# Designing a minibinder against a DUF4276 family protein

The target is a DUF4276 family protein from Thermococcaceae, possibly just one domain of it.

Target sequence: MEVNVLLVEGQTDRIVFETLIEKIYGFRKEKVEIEGLGKTGLNLTYVTFRKDNTVIVVLINAQDKYRMKDVLRNVLSWANFHKVKLHRIGLLRDMDTNLDIIGWAKSSLRQFHPILKGTSLWINDTEIIPFGLGNVEIENPVIEKKRELELLLTLLAEKESTLSRFQRSLNQLKEDTGRRLKPKDIMHVLAIAKEYDGDSMSGLYRKLIEDILRINPKVIEEFLKETGLREFLDKITG

Starting binder, a helical design of 72 residues: MLEEKILKKFIEDEKIRKRIKKRVPYIAKNFGDDPNSERIAEIFLLELILAFAENDPELEKQIREEIKELRR

Structure prediction before any mutation:
């Protein structure tokens, strides 16, 4: 049985990637107590996913971007102490202004002496796979390009017809005010356009993905390939 | 049957108004300390809904009246 860890920055990241793992890769959420995990003074929240008896994915929400390093180190120390063999660890964080997520991961793990092979870091037999959210090109002059999860979701929304229908309104807002909208603000515009009445942005993000999967699943496949998420998720689920 | 139609439309108008009210503060942040920032955001979101309401003349009329009031 392969044990993989997916470490994410926050709740919206968790729900988006949980949705992808469940709906595209066919995993099921399971409530499993993992011995000692979260007992090392960090109060980690996690969920486990299983498809069959070959792979378990442990999704850990750091809850705060400033906790990512500490949570990562805690997971590695936990695995060493409990003699748990981790196969792969995926690190998902917003890029923001940092274009070198691999360098960030290498620096974060310096005390473990990671070996860089391609785009992965290796600590003994564990592959560490950093992934920077928001490293995409969006040719839309009324959207502020901020490298975060929501920029990826904006790209996804551009691949369906919904975004084009409000492009004129976005253009007019910029002409009237001189202001562009951030990707997170585009998500609130999408909430209106998709008639989403829920309180959580995580629910909207899940709805966006599920709607596209129902209507035109090729859009999701194209999105995953263009963003590099296909390769990343293939590794984390395998 | 007519009473049910009127009640259903009235409830749907409240949903739209609530939907907009929920999002206004997030859009308004983009306009800094402008005292009209929430009004600008609300007009923008109402105009966005007009783009989706092209096949509902009653809704379109109501939204245009709301925008007119906000611009007064």
């Amino acid at each position: 049985m392969e044990v993989n860890v997916l470490l994410v920055e926050g709740q919206t990241d968790r729900i988006v990637f949980e949705t992808l793992i469940e709906k595209i890769y066919g995993f099921r959420k399971e409530k499993v107590e993992i011995e000692g995990l979260g007992k090392t003074g960090l109060n980690l929240t996690y969920v486990t996913f299983r498809k069959d008896n070959t792979v378990i994915v442990v999704l850990i929400n750091a809850q705060d971007k400033y906790r990512m390093k500490d949570v990562l180190r805690n997971v590695l120390s936990w695995a060493n102490f409990h003699k748990v063999k981790l196969h792969r660890i995926g690190l998902l964080r917003d890029m923001d202004t940092n274009l070198d997520i691999i360098g960030w991961a290498k620096s974060s793990l310096r005390q473990f002496h990671p070996i860089l092979k391609g785009t992965s870091l290796w600590i003994n037999d564990t592959e560490i796979i950093p992934f920077g959210l928001g490293n995409v090109e969006i040719e839309n002059p009324v959207i502020e390009k901020k490298r975060e999860l929501e920029l990826l979701l904006t790209l996804l929304a551009e691949k369906e017809s919904t975004l084009s229908r409000f492009q004129r309104s976005l253009n007019q807002l910029k002409e009237d005010t001189g202001r562009r909208l951030k990707p997170k603000d585009i998500m609130h515009v999408l909430a209106i356009a998709k008639e989403y009445d829920g309180d959580s942005m995580s629910g909207l993000y899940r709805k966006l993905i599920e709607d596209i999967l129902r209507i035109n699943p090729k859009v999701i496949e194209e999105f995953l390939k263009e963003t590099g998420l296909r390769e990343f998720l293939d590794k984390i689920t395998g | 049957m007519l009473e049910e139609k009127i009640l259903k439309k009235f409830i749907e108008d409240e949903k739209i108004r609530k939907r907009i009210k929920k999002r206004v503060p997030y859009i308004a942040k983009n306009f800094g300390d402008d005292p009209n920032s929430e009004r600008i955001a609300e007009i923008f979101l109402l105009e966005l809904i007009l783009a989706f309401a092209e096949n509902d003349p009653e809704l379109e009329k109501q939204i245009r009246e709301e925008i007119k009031e906000l611009r007064r």

The target's site runs from Arg165 to Met201 and combines helical surface with two loops, one around Arg179 and one around Asp197. The starting binder meets it with helices 2 and 3. Every structure and binding outcome here comes from prediction, and none has been measured. Each trial is made on the current lead, the best design so far, and compared with it.

## Helix 3 and the target's helical face

Trial 1 makes the substitutions I40Q and L48W, and the binder's predicted hold on the target is weaker. Binder Leu48 packs against target Phe166, Val189 and Ile192. Trp48 keeps those partners, reaches Ala193 and hydrogen-bonds to Ser169. However, Gln40 gives up the light touch that Ile40 has on target Leu173 and Thr177, and binder Arg19 leaves target Ile192. The bulky indole may shift how the binder sits, though either substitution could be responsible. The starting design remains the lead.

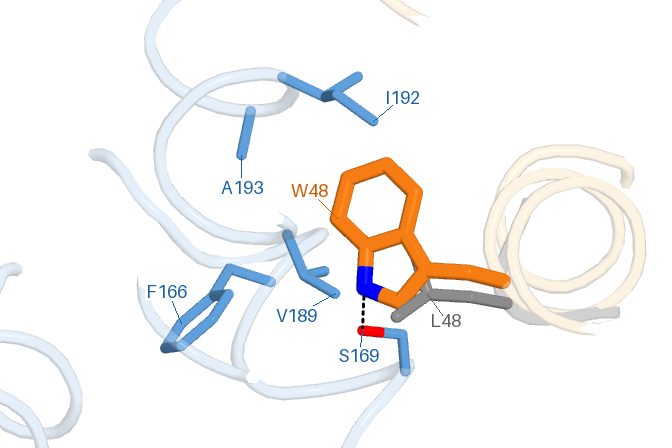
L48W near target Phe166, Ser169, Val189 and Ile192, with the old binder laid onto the new pose, the old side chain gray, the new one orange and target residues blue. The close-ups each come from a single predicted structure, whose polar contacts are dashed; some don't hold up in repeat predictions, and the text doesn't count them.

Let's talk about trial 2: K15R, E47W and R71K. Together they help predicted binding. Binder Glu47 only grazes target Ser169, whereas Trp47 lies across Ser169, Gln172, Leu173 and Asp176, hydrogen-bonding to Asp176 and, through its backbone, to Ser169. Tryptophan plausibly suits this mixed surface because it offers both a broad ring and an NH donor.

In helix 4, Lys71 forms a salt bridge with target Asp176 that Arg71 lacks, while Arg15 has no lasting contact. The credit can't be divided, and all three substitutions carry forward.

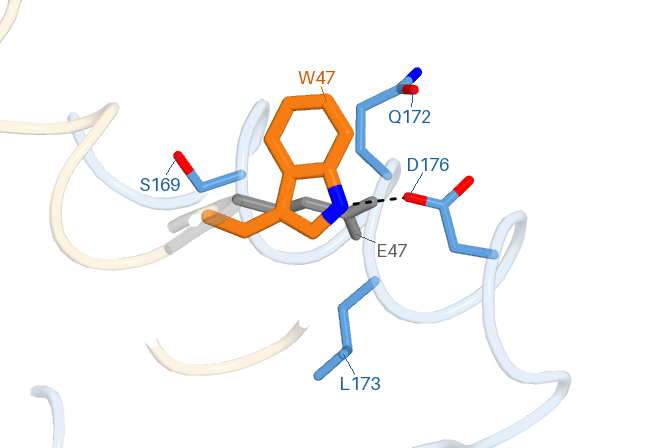
E47W with target Ser169, Gln172, Leu173 and Asp176, the old binder laid onto the new pose.

## Helix 2 and the neighbouring helix 3 positions

Trial 3, K22Y with K71I, is a predicted regression from the current lead. Binder Lys22 hydrogen-bonds to the backbone of target Asp197 and Gly198 and pairs with Asp199, but Tyr22 only brushes that loop. Ile71 still rests on target Asp176, without the salt bridge. Both substitutions remove a positive charge beside an aspartate, which is the likely cost.

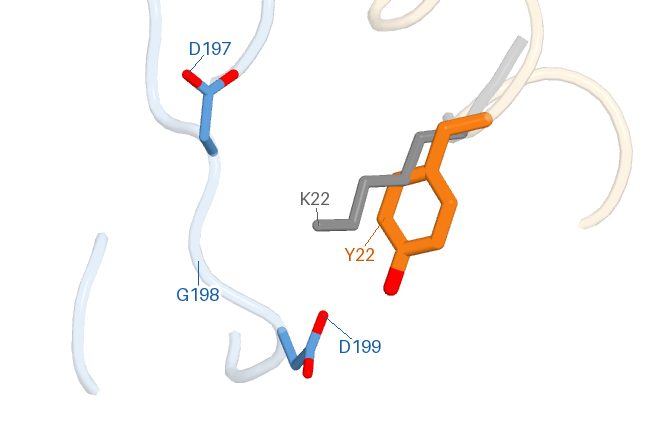
K22Y beside target Asp197, Gly198 and Asp199.

In trial 4's I27D and A51I variant, the modelled hold is far weaker. In the lead, binder Ile27 packs on target Asp185 and His188, and Ala51 in helix 3 sits against target Phe166. The variant has no reliable placement, so its contacts can't be read. Asp27 would put one carboxylate next to another, and Ile51 might be too large for its spot.

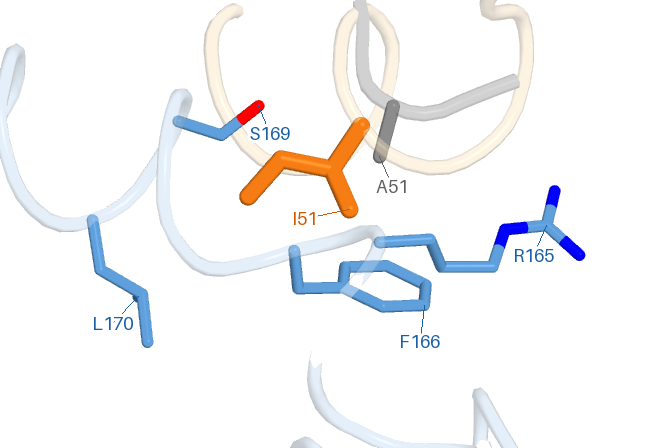
A51I near target Arg165, Phe166, Ser169 and Leu170, the variant laid onto the earlier design's pose.

Trial 5 brings I27H and N30W, which hurt predicted binding badly. Binder Asn30 normally hydrogen-bonds to target Asp185 and, through its backbone, to Arg179. Again the model can't settle on a pose. My guess is that two rings fit poorly where a compact hydrophobe and a small amide sit.

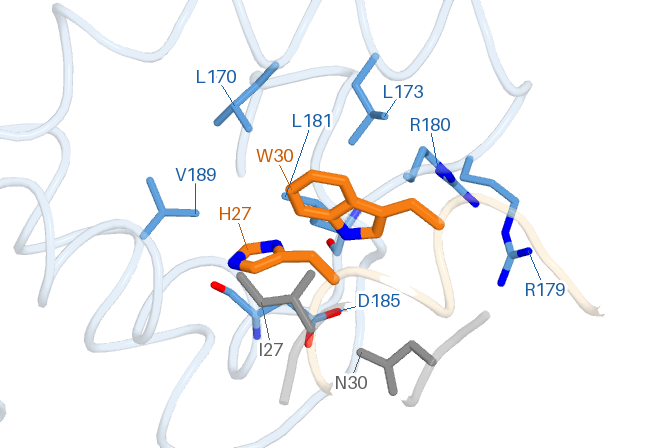
N30W and I27H near target Arg179, Leu181, Asp185 and Val189, the variant laid onto the earlier design's pose.

For trial 6, I27V with F44Q, the prediction falls far below the current lead. Binder Phe44 covers target Leu173 and Val189, a greasy patch that a polar glutamine would probably serve poorly. Valine also trims a carbon from position 27. With no trustworthy pose, I can't say which matters more.

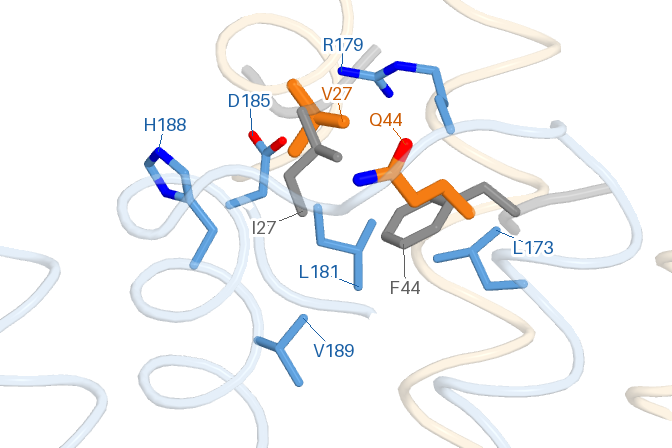
F44Q and I27V with target Leu173, Leu181, Asp185, His188 and Val189.

With R19K and D34E in trial 7, the computed hold is weaker. Binder Arg19 packs on target Ile192 and Glu195 and forms a salt bridge with Asp197. Lys19 keeps the bridge and the Glu195 contact, but both it and binder Ile20 lose Ile192. In the binder's loop, Glu34 preserves the salt bridge from Asp34 to target Arg179. Since the charge pairs survive, the lost packing is a plausible cause.

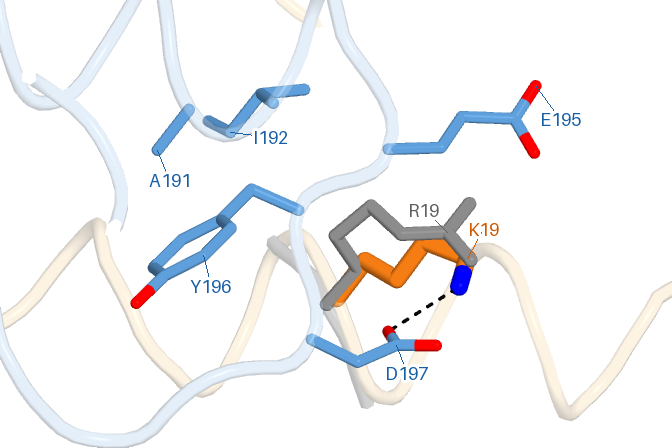
R19K among target Ile192, Glu195 and Asp197.

Now take R19Q and I27K, trial 8. They hurt predicted binding severely, and no dependable pose emerges. Gln19 has no charge to offer target Asp197. Lys27 might look like a partner for target Asp185, but any such attraction seems too little to make up for replacing Arg19 and Ile27.

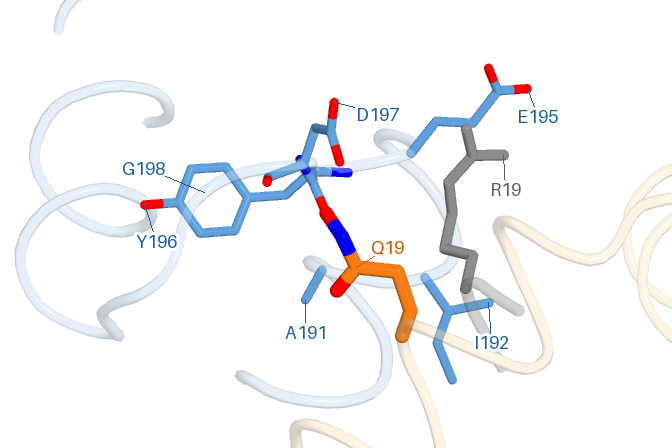
R19Q near target Ile192, Glu195, Asp197 and Gly198.

Trial 9, R19E with F44H, is a large predicted step down, also with an uncertain pose. Glu19 would face the like charges of target Glu195 and Asp197. His44 keeps a ring but brings polar nitrogens to target Leu173 and Val189. Either could be enough, and the lead is still the design from trial 2.

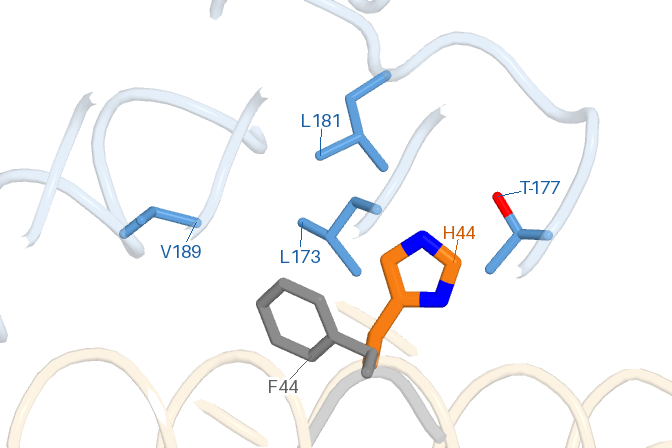
F44H with target Leu173, Thr177, Leu181 and Val189.

## Helix 3 from the Arg179 loop to Phe166

In trial 10's K18R and I40Q variant, the predicted hold is far stronger. Binder Ile40 only packs on target Thr177. Gln40 keeps that contact and also packs against and hydrogen-bonds to Arg179, a natural job for an amide at a polar edge. Binder Phe31 gains a backbone hydrogen bond to Arg179 and packing on Leu181, although Asp34 loses its salt bridge to Arg179.

Position 18 makes no stable contact as either lysine or arginine, so Gln40 is the likelier contributor, though it isn't isolated. In trial 1, alongside Trp48 and in a different background, the same glutamine finds no partner, so its value seems to depend on context. Both substitutions join the lead.

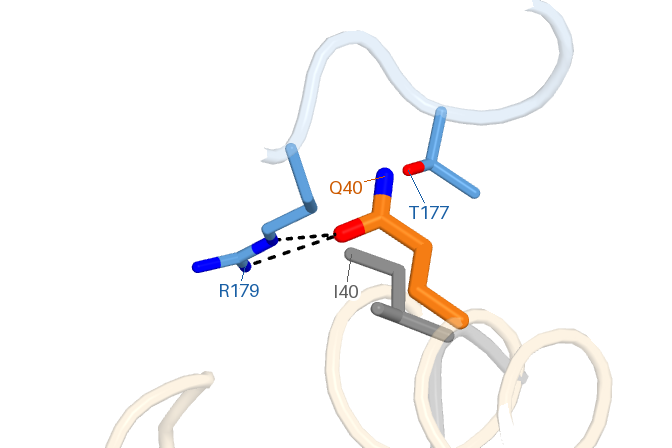
I40Q with target Thr177 and Arg179.

Let's turn to F44L and A51V, trial 11. The pair helps predicted binding. Binder Phe44 in the current lead touches target Leu173 and Leu181, and Leu44 keeps only Leu173. Val51 retains the contact of Ala51 with target Phe166 and adds Arg165, which binder Phe52 gives up.

These modest shifts don't fully explain the gain. Read alongside the glutamine and histidine variants, they suggest position 44 needs a hydrophobe but not necessarily a ring. Valine may fill position 51 where isoleucine overfills it, though Ile51 appears only with Asp27. Both substitutions are kept.

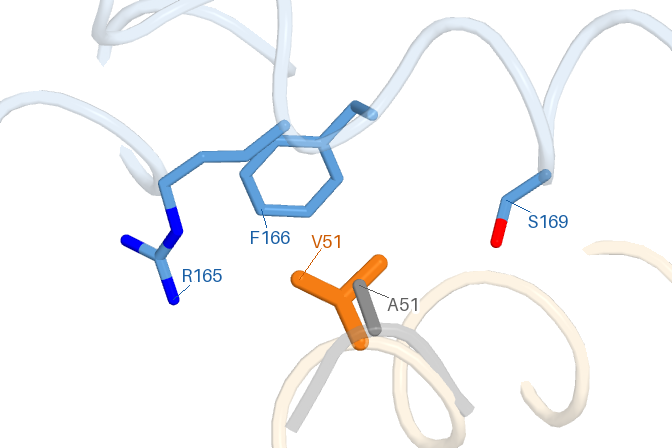
A51V beside target Arg165, Phe166 and Ser169.

## Helix 2 between the two target loops

Trial 12 combines R19H, Y26R and I27M, for a large predicted regression. Binder His19 packs on target Glu195 and Asp197 but loses the salt bridge. Arg26 rests on target His188, as Tyr26 does. Met27 keeps Asp185 and His188 and trades Leu181 for Val189. Binder Arg15 and Arg18 pick up salt bridges to target Glu195 and Asp197 respectively, evidently without making up the difference.

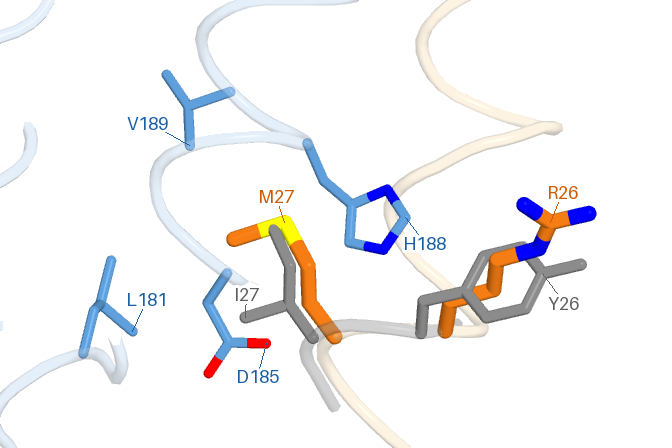
I27M and Y26R with target Leu181, Asp185, His188 and Val189.

In the I27L and F31Y variant of trial 13, the modelled hold is much weaker. Like methionine, binder Leu27 trades target Leu181 for Val189. Tyr31 still packs on Arg179 and reaches Leu173 and Thr177, but loses the Leu181 contact and backbone hydrogen bond that Phe31 makes. Binder Ser37 and Gln40 also lose their hydrogen bonds to Arg179, and Gln40 its bond to the Thr177 backbone. Two conservative substitutions thus appear to unsettle the whole network around this loop.

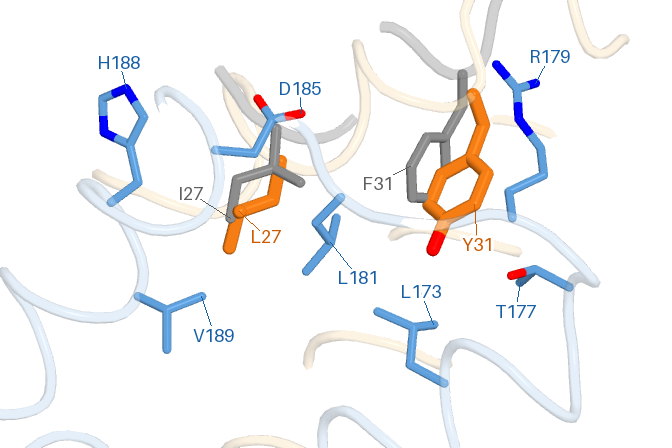
I27L and F31Y with target Leu173, Thr177, Arg179, Leu181, Asp185 and Val189.

Trial 14 tries R19K and S37Y, and predicted binding suffers heavily. This time binder Lys19 pairs with target Glu195 instead of Asp197, and Ile20 again loses Ile192. In helix 3, Tyr37 drops the hydrogen bond from Ser37 to target Arg179 and finds no replacement. Binder Phe31 also loses its backbone bond to Arg179 and its packing on Leu181. Disturbing both ends of the site may explain the size of the loss.

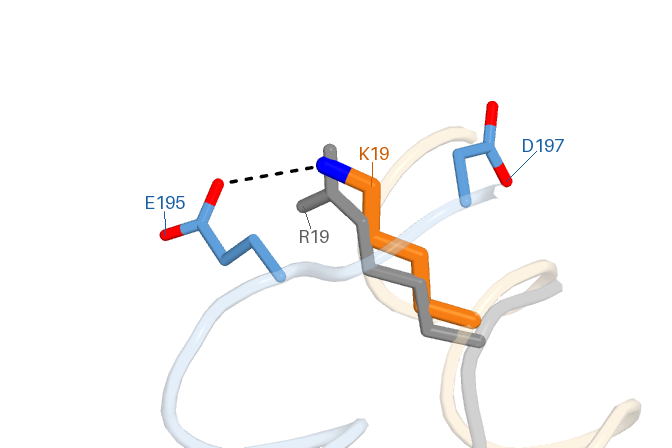
R19K with target Glu195 and Asp197.

Trial 15, I20M with K22N, is predicted to fall well behind the current lead. Binder Met20 only skims target Ile192, where Ile20 packs properly. Asn22, short and neutral, loses the backbone hydrogen bonds and salt bridge that Lys22 makes with the Asp197 loop. Farther off, binder Ser37 lets go of target Arg179, and Gln40 loses its bond to the Thr177 backbone, suggesting a wider shift.

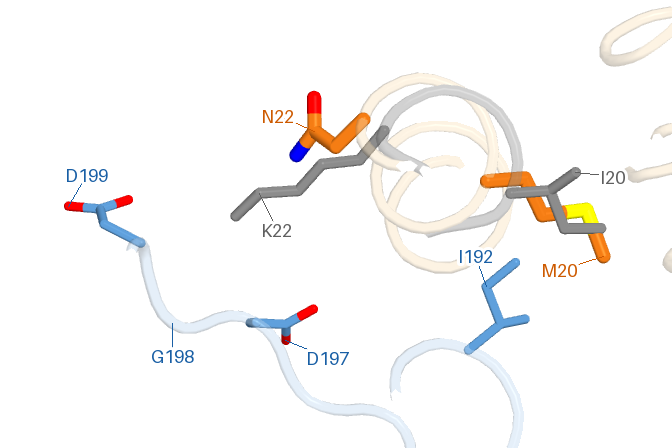
K22N and I20M with target Ile192, Asp197, Gly198 and Asp199.

## The whole interface

The best design overall comes from trial 11 and carries K15R, K18R, I40Q, F44L, E47W, A51V and R71K. It is predicted to bind far better than the start, with a confidently modelled interface.

Final sequence: MLEEKILKKFIEDERIRRRIKKRVPYIAKNFGDDPNSERQAEILLLWLILVFAENDPELEKQIREEIKELKR

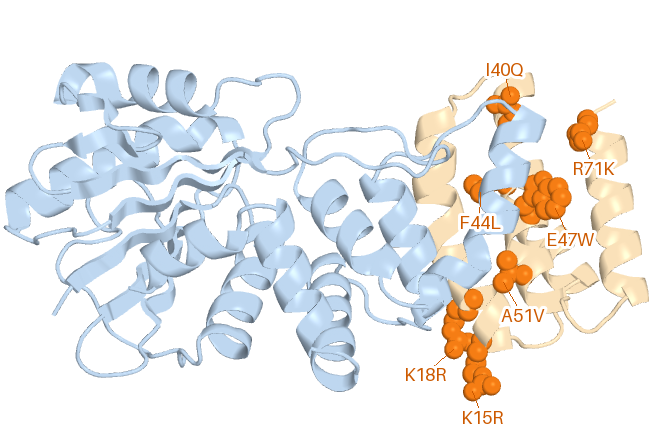
The final complex, with the target pale blue, the binder pale orange and side chains that differ from the start as orange spheres.

Because substitutions always come in groups, preferences at single positions are inferences. At the target's acidic Glu195 to Asp199 loop, the predictions favor long, positive binder side chains, specifically Arg19 and Lys22, with Ile20 and Arg23 packing on target Ile192. Against target Leu181, Asp185 and His188 they favor Ile27, since every variant replacing it fares far worse, even with valine or leucine.

Around target Arg179, they favor binder Phe31 plus small or flexible hydrogen-bonding residues: Asn30, which bonds to nearby Asp185, and Ser37 and Gln40. Along target Phe166 and Leu173, they favor moderate hydrophobes at binder positions 44, 48 and 51, with Phe52 alongside. Trp47 covers the surface from target Ser169 to Asp176, and Lys71 supplies a charge partner for Asp176.

The predictions argue against losing the positive charges at 19, 22 and 71, putting polar residues at 44, or adding large rings at 30, 37 and 48.